# Fitting a nanobody to an archaeal ACT domain

The surface this nanobody covers is mostly one face of a helix and the loop leading into it, on an ACT domain protein from an uncultured archaeon. It offers an exposed tyrosine, an aspartate and several arginines among smaller and nonpolar residues.

Target sequence: MKQLTIVTDDRVGLLADISYILGRSRINIDSISAGVAGGKAFINLSINDASRATALLKTNKYEVVESDMLVVKLPDTPGELAAVSKKLTDANISIQSVAVLAKGENVVFDGIKVDKIESARKLLKEYIDFEK

Starting nanobody: QVQLVESGGGLVQPGGSLRLSCAASGFTFRNYPMSWVRQAPGEGFEWVSSIITNGGTFDGDSAKGRFTTSRDDAKNTLYLQMSNLQPEDTGVYYCATIRVYGDDITLDSWGQGTQVTVSS

This is the structural model for those sequences.
């Protein structure tokens, strides 16, 4: 099961549109989580055909996060990113880059490029549920 | 309660045009994708077109090049502009709300339909 992250300007109807676009092509969405910060929406999809979904979303002018980048939701407090970095390092996962994607009230969405994306996703599962 | 009321059907000659309307109430129309479907006499339902909340449209084979789907969110109204109508376009036209679950798309609420008849 693969994951995609969509980053777009926040608006009402986003999830309905994305669900329809993917459903028309019979791409099954196993789970969705969405978060908002700084006027941007971050949408994680767990899906069975990431290649077709990525192509279809890009054709419909959505921005899909690079496949080696994990988007995490963190409290906007000192030490939170360092704790995530330590978890990755302790699991022998190399961090290639970190970027702040958006900041909201007491929350930050960070993009973390890693060498072992699936391992990182499993390790940081609690940080990629944007609704918690 | 969701209510959808189609209008604008009628009798036209081959090659003619009609504009169908669908007045929506009982839900926040601008947040939902919508569809047009039709049923010819003695036939099953045929998907005509859909429109998503950002205005993007998806057309069935019968609609491509001849029908234009639009929405006016300020008026809670869905439109189908039909041109170059042919006898094969005769039927009852319905607007419907869309529900998606995984890869399964269903039409959730339907209007009563409006009759379109194309004949000499």
């Amino acid at each position: 099961m693969k994951q995609l992250t969509i980053v777009t300007d926040d608006r009402v109807g986003l999830l309905a549109d994305i669900s329809y676009i993917l459903g028309r092509s019979r791409i099954n969405i196993d789970s969705i989580s969405a978060g908002v910060a700084g006027g941007k929406a971050f949408i994680n999809l767990s899906i069975n055909d990431a290649s077709r979904a990525t192509a279809l979303l890009k054709t419909n002018k959505y921005e899909v996060v690079e496949s080696d980048m994990l988007v995490v939701k963190l409290p906007d407090t000192p030490g939170e990113l360092a704790a995530v970095s330590k978890k990755l390092t302790d699991a022998n996962i190399s961090i290639q880059s970190v970027a702040v994607l958006a900041k909201g009230e007491n929350v930050v969405f960070d993009g973390i490029k890693v060498d072992k994306i699936e391992s990182a996703r499993k390790l940081l599962k609690e940080y990629i549920d944007f609704e918690k | 309660q969701v209510q959808l009321v189609e209008s604008g059907g009628g009798l036209v000659q081959p090659g003619g045009s009609l504009r169908l309307s669908c007045a929506a109430s009982g839900f926040t129309f601008r947040n939902y994708p919508m569809s047009w479907v039709r049923q010819a006499p003695g036939e099953g339902f045929e998907w005509v077109s859909s429109i998503i909340t950002n205005g993007g449209t998806f057309d069935g084979d019968s609609a491509k090049g001849r029908f234009t789907t639009s929405r006016d969110d300020a008026k809670n109204t869905l439109y189908l502009q039909m041109s170059n109508l042919q006898p094969e376009d005769t039927g009852v036209y319905y607007c419907a709300t869309i529900r998606v679950y995984g890869d399964d798309i269903t039409l959730d609420s339907w209007g009563q339909g409006t009759q379109v008849t194309v004949s000499s």

Residues are numbered sequentially along each chain, without an antibody numbering scheme. At the start, the binder's CDR1 lies against target V12 and A16, CDR2 stretches from target R11 and D17 to Y20 and R24, and CDR3 runs from target S19 and Y20 toward N28.

All structures and outcomes here come from a model, so they are plausible predictions that no experiment has checked. Each step makes one mutation in the current lead, the best design so far, which is initially the starting nanobody.

## 1. T53→N

What happens when the CDR2 threonine becomes asparagine in T53→N? Predicted affinity falls sharply. The binder's T53 hydrogen bonds to target R11 and D17, rests against G13 and D17, and also bonds to D17 through its backbone. With asparagine, the model finds no reliable binding arrangement, so the new contacts are unknown. Asparagine is polar too, but its amide sits farther out than threonine's hydroxyl and may not fit here. The current lead stands.

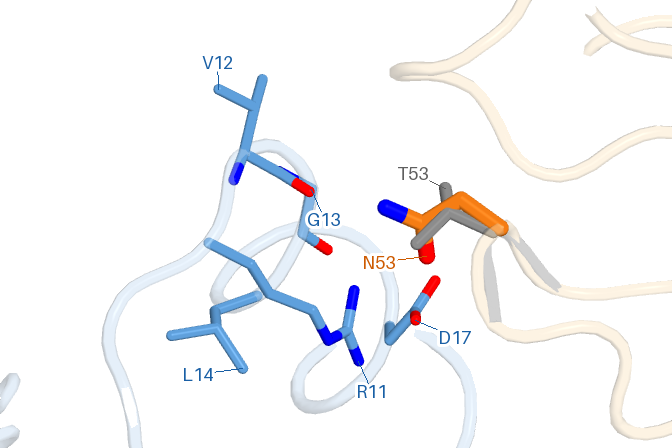
T53→N, laid onto the earlier design's pose near target R11, G13 and D17, with the old side chain gray, the new one orange and target residues blue. Dashes in these pictures mark polar contacts in a single prediction; a bond that most other predictions lack is treated as absent in the text.

## 2. F58→W

How does a larger aromatic side chain fare in CDR2, with F58→W? The predicted effect is negative. The binder's F58 lies against target Y20 and R24, and a phenyl ring suits both an aromatic neighbor and the long arginine side chain. Tryptophan could do the same in principle, but this variant cannot be placed on the target with confidence. Excess bulk is one possible cause, and F58 stays.

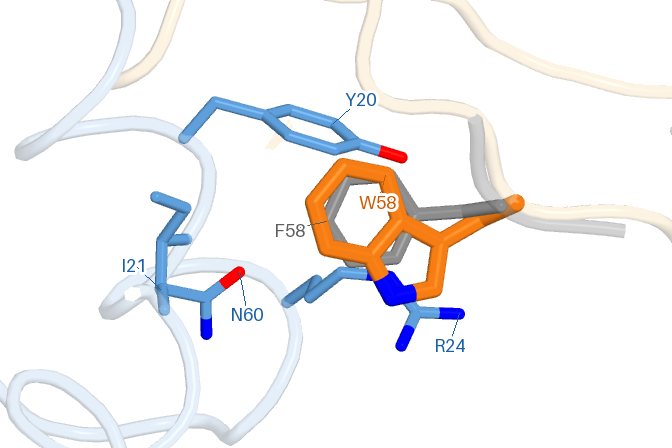
F58→W beside target Y20, I21 and R24.

## 3. P33→I

What does P33→I, which replaces a proline in CDR1, do? It is predicted to improve binding. The binder's P33 touches only target A16, whereas isoleucine keeps that contact and also reaches Y20. The longer nonpolar side chain probably buries more of the helix face, enough to outweigh the loss of a contact between binder D103 and target N28. The design with I33 becomes the current lead.

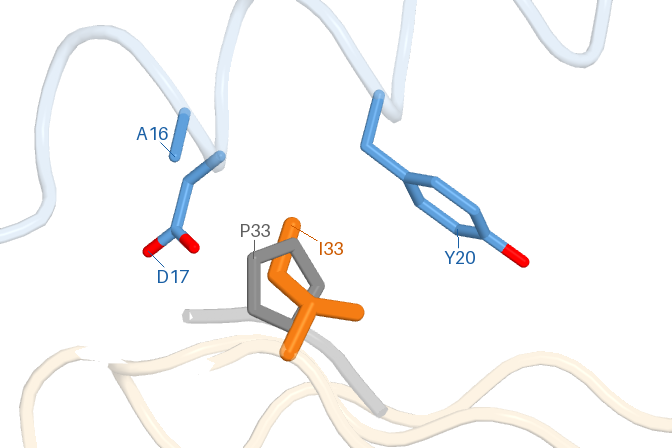
P33→I beside target A16, D17 and Y20.

## 4. T53→S

Does removing a methyl group in CDR2, through T53→S, make a difference? Yes, predicted affinity falls. Serine preserves the hydrogen bonds to target R11 and D17, including the one from the binder's backbone, but it no longer sits snugly against G13 and D17. This suggests that threonine's methyl group fills useful space, and that hydrogen bonds are only part of this position's job. T53 is retained.

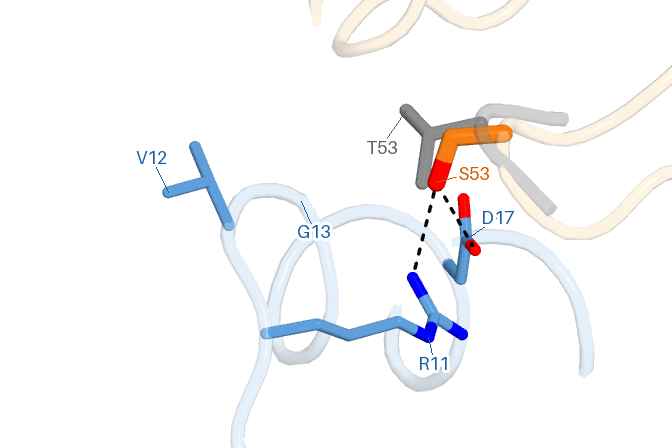
T53→S near target R11, G13 and D17.

## 5. T53→Y

And if the hydroxyl is carried on a ring, as in T53→Y? The predicted effect is strongly negative. Threonine's close contacts with target R11, G13 and D17 give way to a complex too uncertain to interpret. Tyrosine holds its hydroxyl far from the backbone, and the ring is probably too large for a spot that a small residue already fills. The current lead is unchanged.

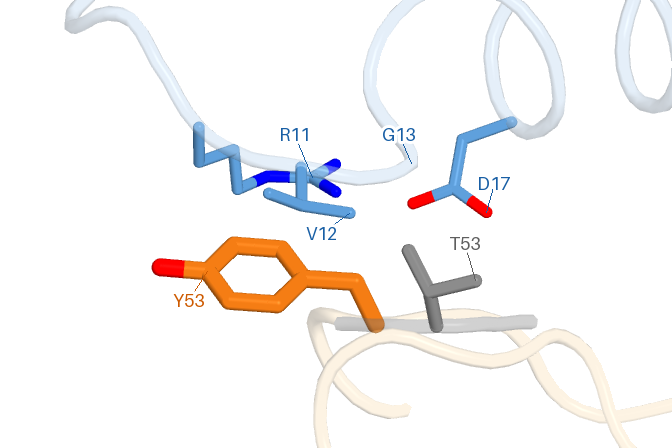
T53→Y near target R11, V12, G13 and D17.

## 6. I52→L

Does it matter where a CDR2 side chain branches, as with I52→L? Predicted affinity stays about level. Leucine lies against target D17, Y20 and I21, just as isoleucine does. The two residues are equal in size and both nonpolar, and this part of the helix appears to accept either shape. With no clear gain, the current lead keeps I52.

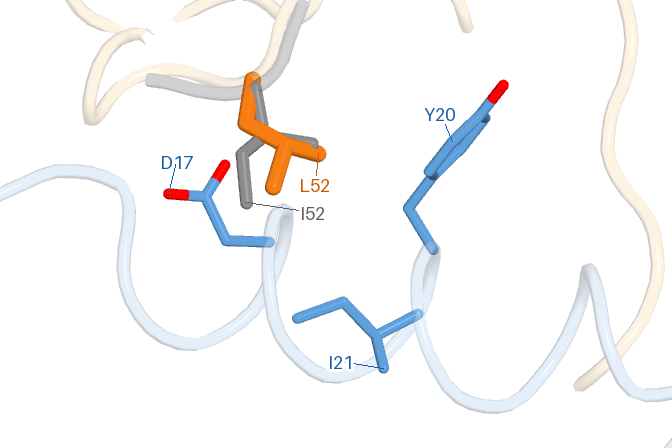
I52→L beside target D17, Y20 and I21.

## 7. N54→S

What comes of shortening another CDR2 residue with N54→S? The predicted effect is positive. The binder's N54 leans on target R11 and hydrogen bonds to D17 through its backbone. Serine keeps the backbone bond and gives up the R11 contact. Losing a contact does not by itself explain a gain, though a smaller side chain might let the loop settle more comfortably. S54 joins I33 in the current lead.

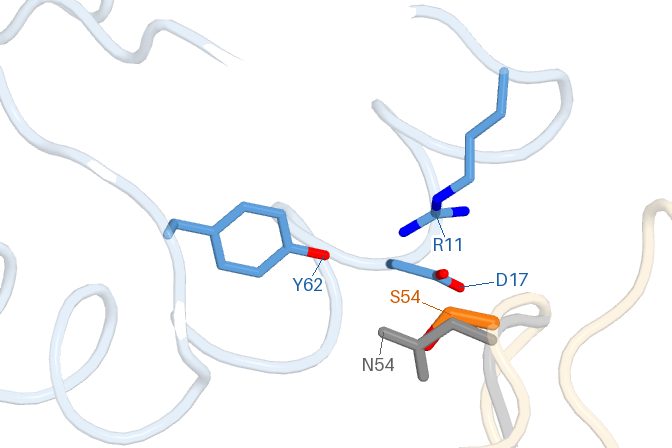
N54→S near target R11, D17 and Y62.

## 8. T53→N

With serine now next door, how does T53→N fare? Predicted affinity again falls steeply. In the current lead, T53 hydrogen bonds to the backbone of target G13 as well as to R11 and D17. This time the asparagine can be placed: it keeps the bonds and close contacts with G13 and D17, but loses the bond to R11. That loss may contribute, although serine kept the R11 bond in step 4 and still fell short. Overall fit seems to matter, and threonine stays.

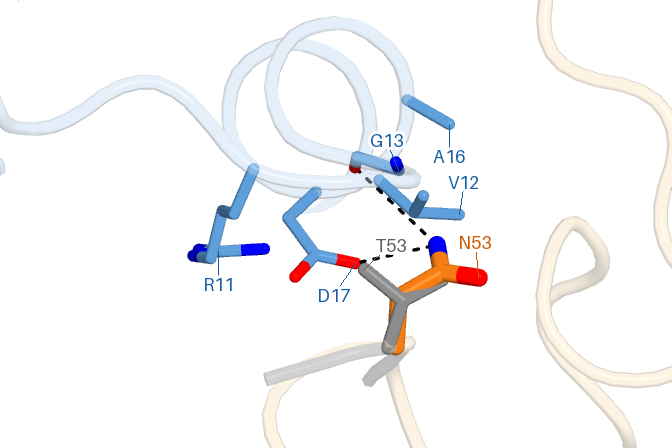
T53→N near target R11, G13, A16 and D17.

## 9. T53→Y

What about T53→Y in the same setting? It is predicted to impair binding severely. As before, the model gives no trustworthy complex to compare with threonine's bonds to target R11, G13 and D17. Shrinking the neighboring binder residue has apparently not made room for an aromatic ring, so the current lead carries on as it is.

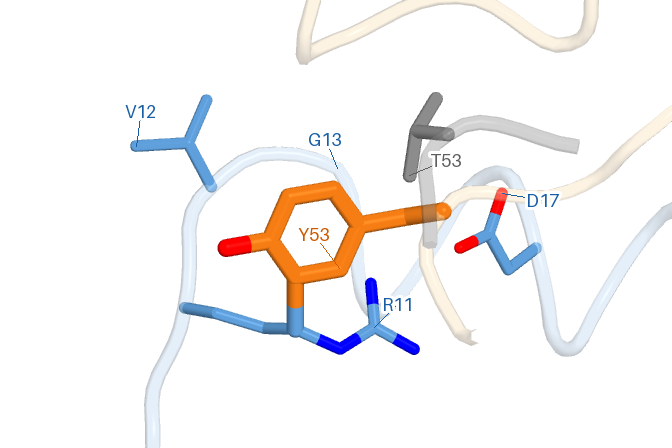
T53→Y beside target R11, V12, G13 and D17.

## 10. G102→L

What happens when a CDR3 glycine acquires a side chain in G102→L? Predicted affinity rises. The binder's G102 has no lasting contact with the target. Leucine settles against target I29, S31 and I32, where the chain runs from a loop into a strand, and its backbone hydrogen bonds to S19. Next door, binder D103 regains its contact with target N28, touches I29 and bonds to the I29 backbone.

The likely explanation is that leucine covers a partly nonpolar patch and steadies a flexible loop, extending the interface beyond the helix. The current lead now carries I33, S54 and L102.

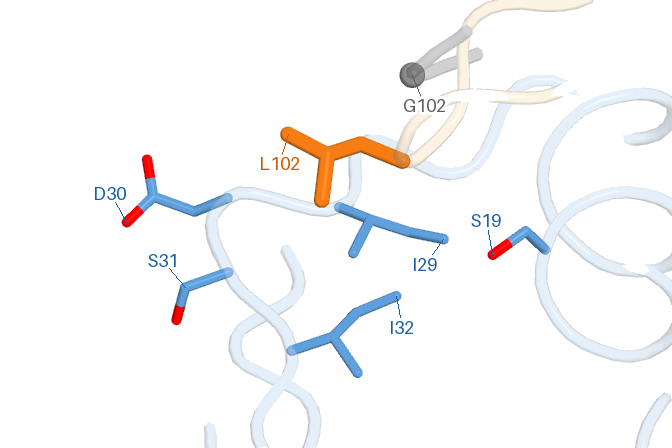
G102→L beside target S19, I29, S31 and I32.

## 11. T53→R

How is a long, positively charged side chain received in CDR2, with T53→R? The predicted effect is heavily negative. Arginine still touches target G13 and D17, keeps the backbone bond to D17, and adds contact with V12 and a bond to its backbone. However, threonine's other hydrogen bonds to R11, G13 and D17 disappear, and binder D103 loses its bond to the target I29 backbone.

The acidic D17 might seem a natural partner, but the new charge ends up close to the target's own R11. Repulsion probably compounds the poor fit suspected for the other larger residues here. T53 remains.

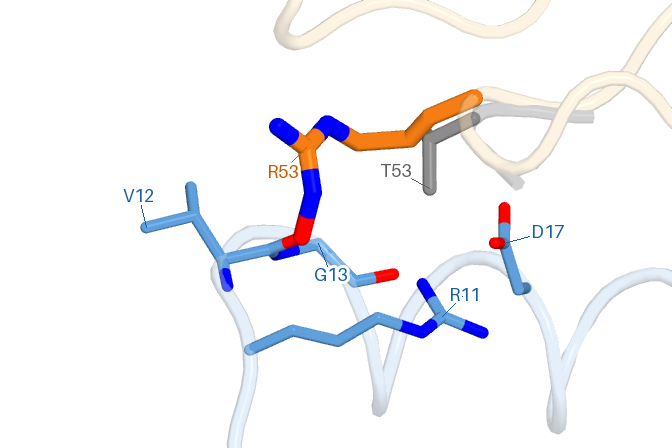
T53→R near target R11, V12, G13 and D17.

## 12. L102→I

Is the CDR3 leucine interchangeable with its isomer, as in L102→I? Not here, because predicted affinity falls. Isoleucine touches target I29 and S31 but misses I32, and the backbone bond to S19 is gone. Binder D103 also lets go of target N28 and I29, and a new contact between binder W47 and target R24 does not compensate. Branching next to the backbone may shorten the side chain's reach and shift the loop. Unlike position 52, this one seems sensitive to shape, and L102 is kept.

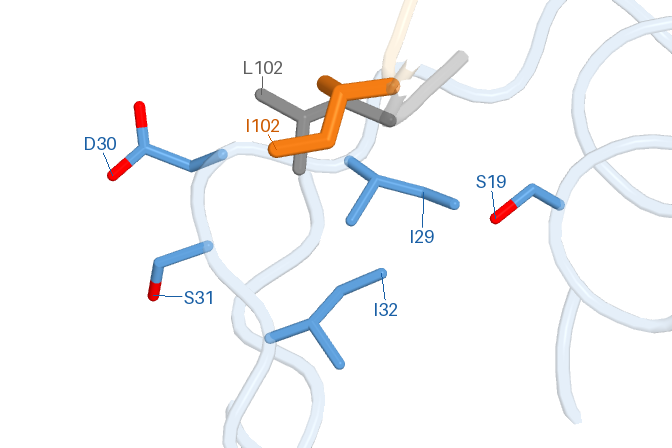
L102→I beside target S19, I29, S31 and I32.

## 13. L102→E

What does a negative charge do at that position, with L102→E? It is predicted to impair binding. Glutamate makes no persistent contact with the target, giving up leucine's hold on S19, I29, S31 and I32. Binder D103 loses its contacts with target I29, while binder W47 again meets target R24. A carboxylate is costly to bury against isoleucines and probably prefers to stay in water. The current lead retains leucine.

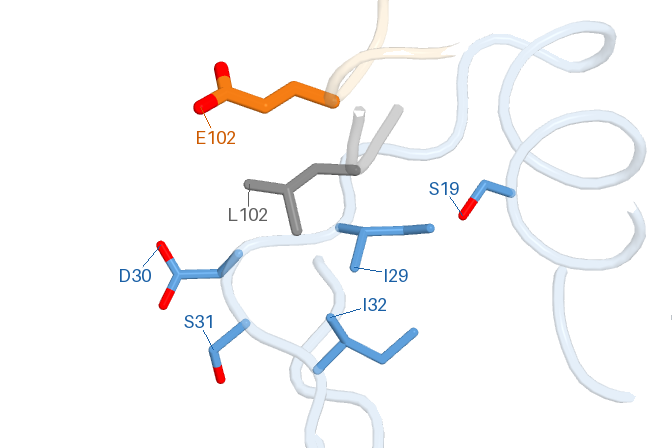
L102→E near target I29, D30, S31 and I32.

## 14. D103→G

What if the neighboring CDR3 side chain is removed by D103→G? The predicted effect is roughly neutral. The binder's D103 touches target N28 and I29 and bonds to the I29 backbone, whereas glycine only grazes S19, G23 and I29. Binder V100 trades target Y20 for A16, and L102 loses its backbone bond to S19.

It is unclear why these losses cost so little. They do suggest that the leucine's own side-chain contacts, which survive, matter more than the surrounding hydrogen bonds. D103 stays in the current lead.

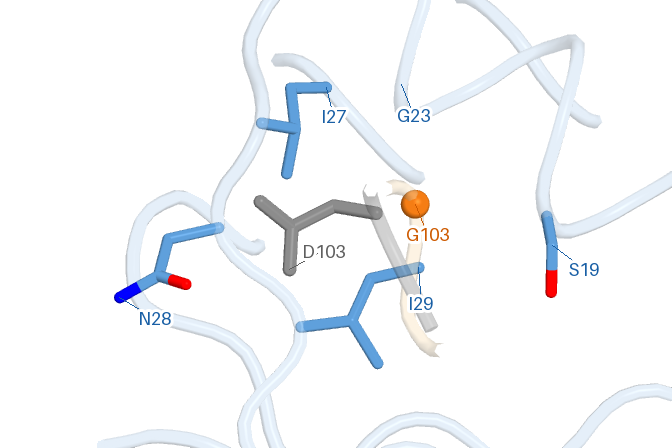
D103→G near target S19, G23, N28 and I29.

## 15. L102→W

How does a much larger nonpolar residue fare in CDR3, with L102→W? Predicted affinity falls. Tryptophan lies against target D30, S31 and I32, leaving I29 and losing the backbone bond to S19. Binder D103 is parted from target N28 and I29 as well. The broad ring probably cannot sit where leucine does. Of the residues tried here, only leucine touches I29 and I32 together, and it remains in the current lead.

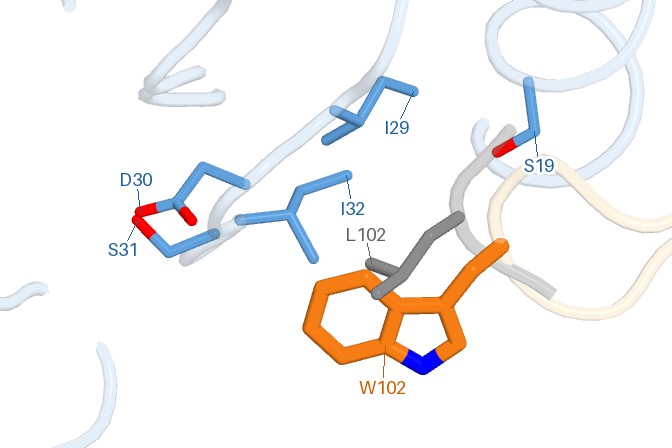
L102→W beside target I29, D30, S31 and I32.

## What this target wants from a binder

The best design overall carries P33→I/N54→S/G102→L. Its predicted binding is far better than that of the starting nanobody, and its interface is modelled with confidence.

Final nanobody: QVQLVESGGGLVQPGGSLRLSCAASGFTFRNYIMSWVRQAPGEGFEWVSSIITSGGTFDGDSAKGRFTTSRDDAKNTLYLQMSNLQPEDTGVYYCATIRVYLDDITLDSWGQGTQVTVSS

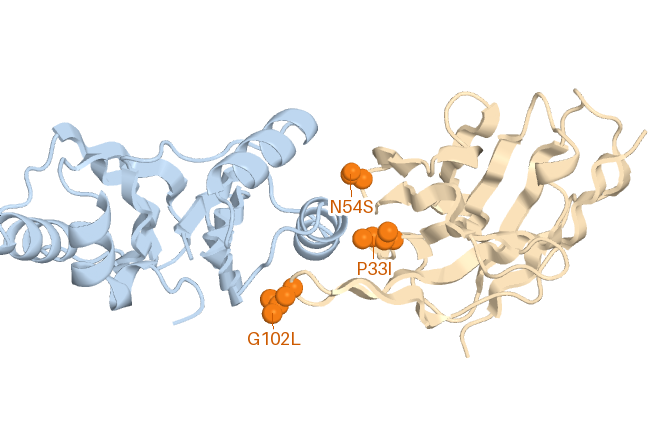
The whole final complex, with the target pale blue, the binder pale orange and the side chains that differ from the start shown as orange spheres.

The predictions favor a largely nonpolar cover over the target helix, centered on Y20. Binder I33, I52, F58, I98, V100 and I105 surround that tyrosine, and S50 hydrogen bonds to it. Isoleucine is preferred to proline at position 33, isoleucine and leucine serve equally at 52, and phenylalanine is preferred to tryptophan at 58. Positions 50, 98, 100 and 105 were never varied, so their importance is inferred from contacts alone.

At target R11, G13 and D17, the predictions favor small polar residues that fit closely. Binder position 53 is especially demanding, apparently needing both the hydroxyl and the methyl of threonine. Serine falls short there, and asparagine, tyrosine and arginine are much worse. At 54, serine is preferred to asparagine, with the backbone supplying the bond to D17.

At target I29, S31 and I32, the predictions favor a medium-sized nonpolar side chain with leucine's shape at binder position 102, while 103 tolerates losing its side chain. The things to avoid are bulk or positive charge at 53, next to target R11, and glycine, negative charge, branching next to the backbone or an oversized ring at 102.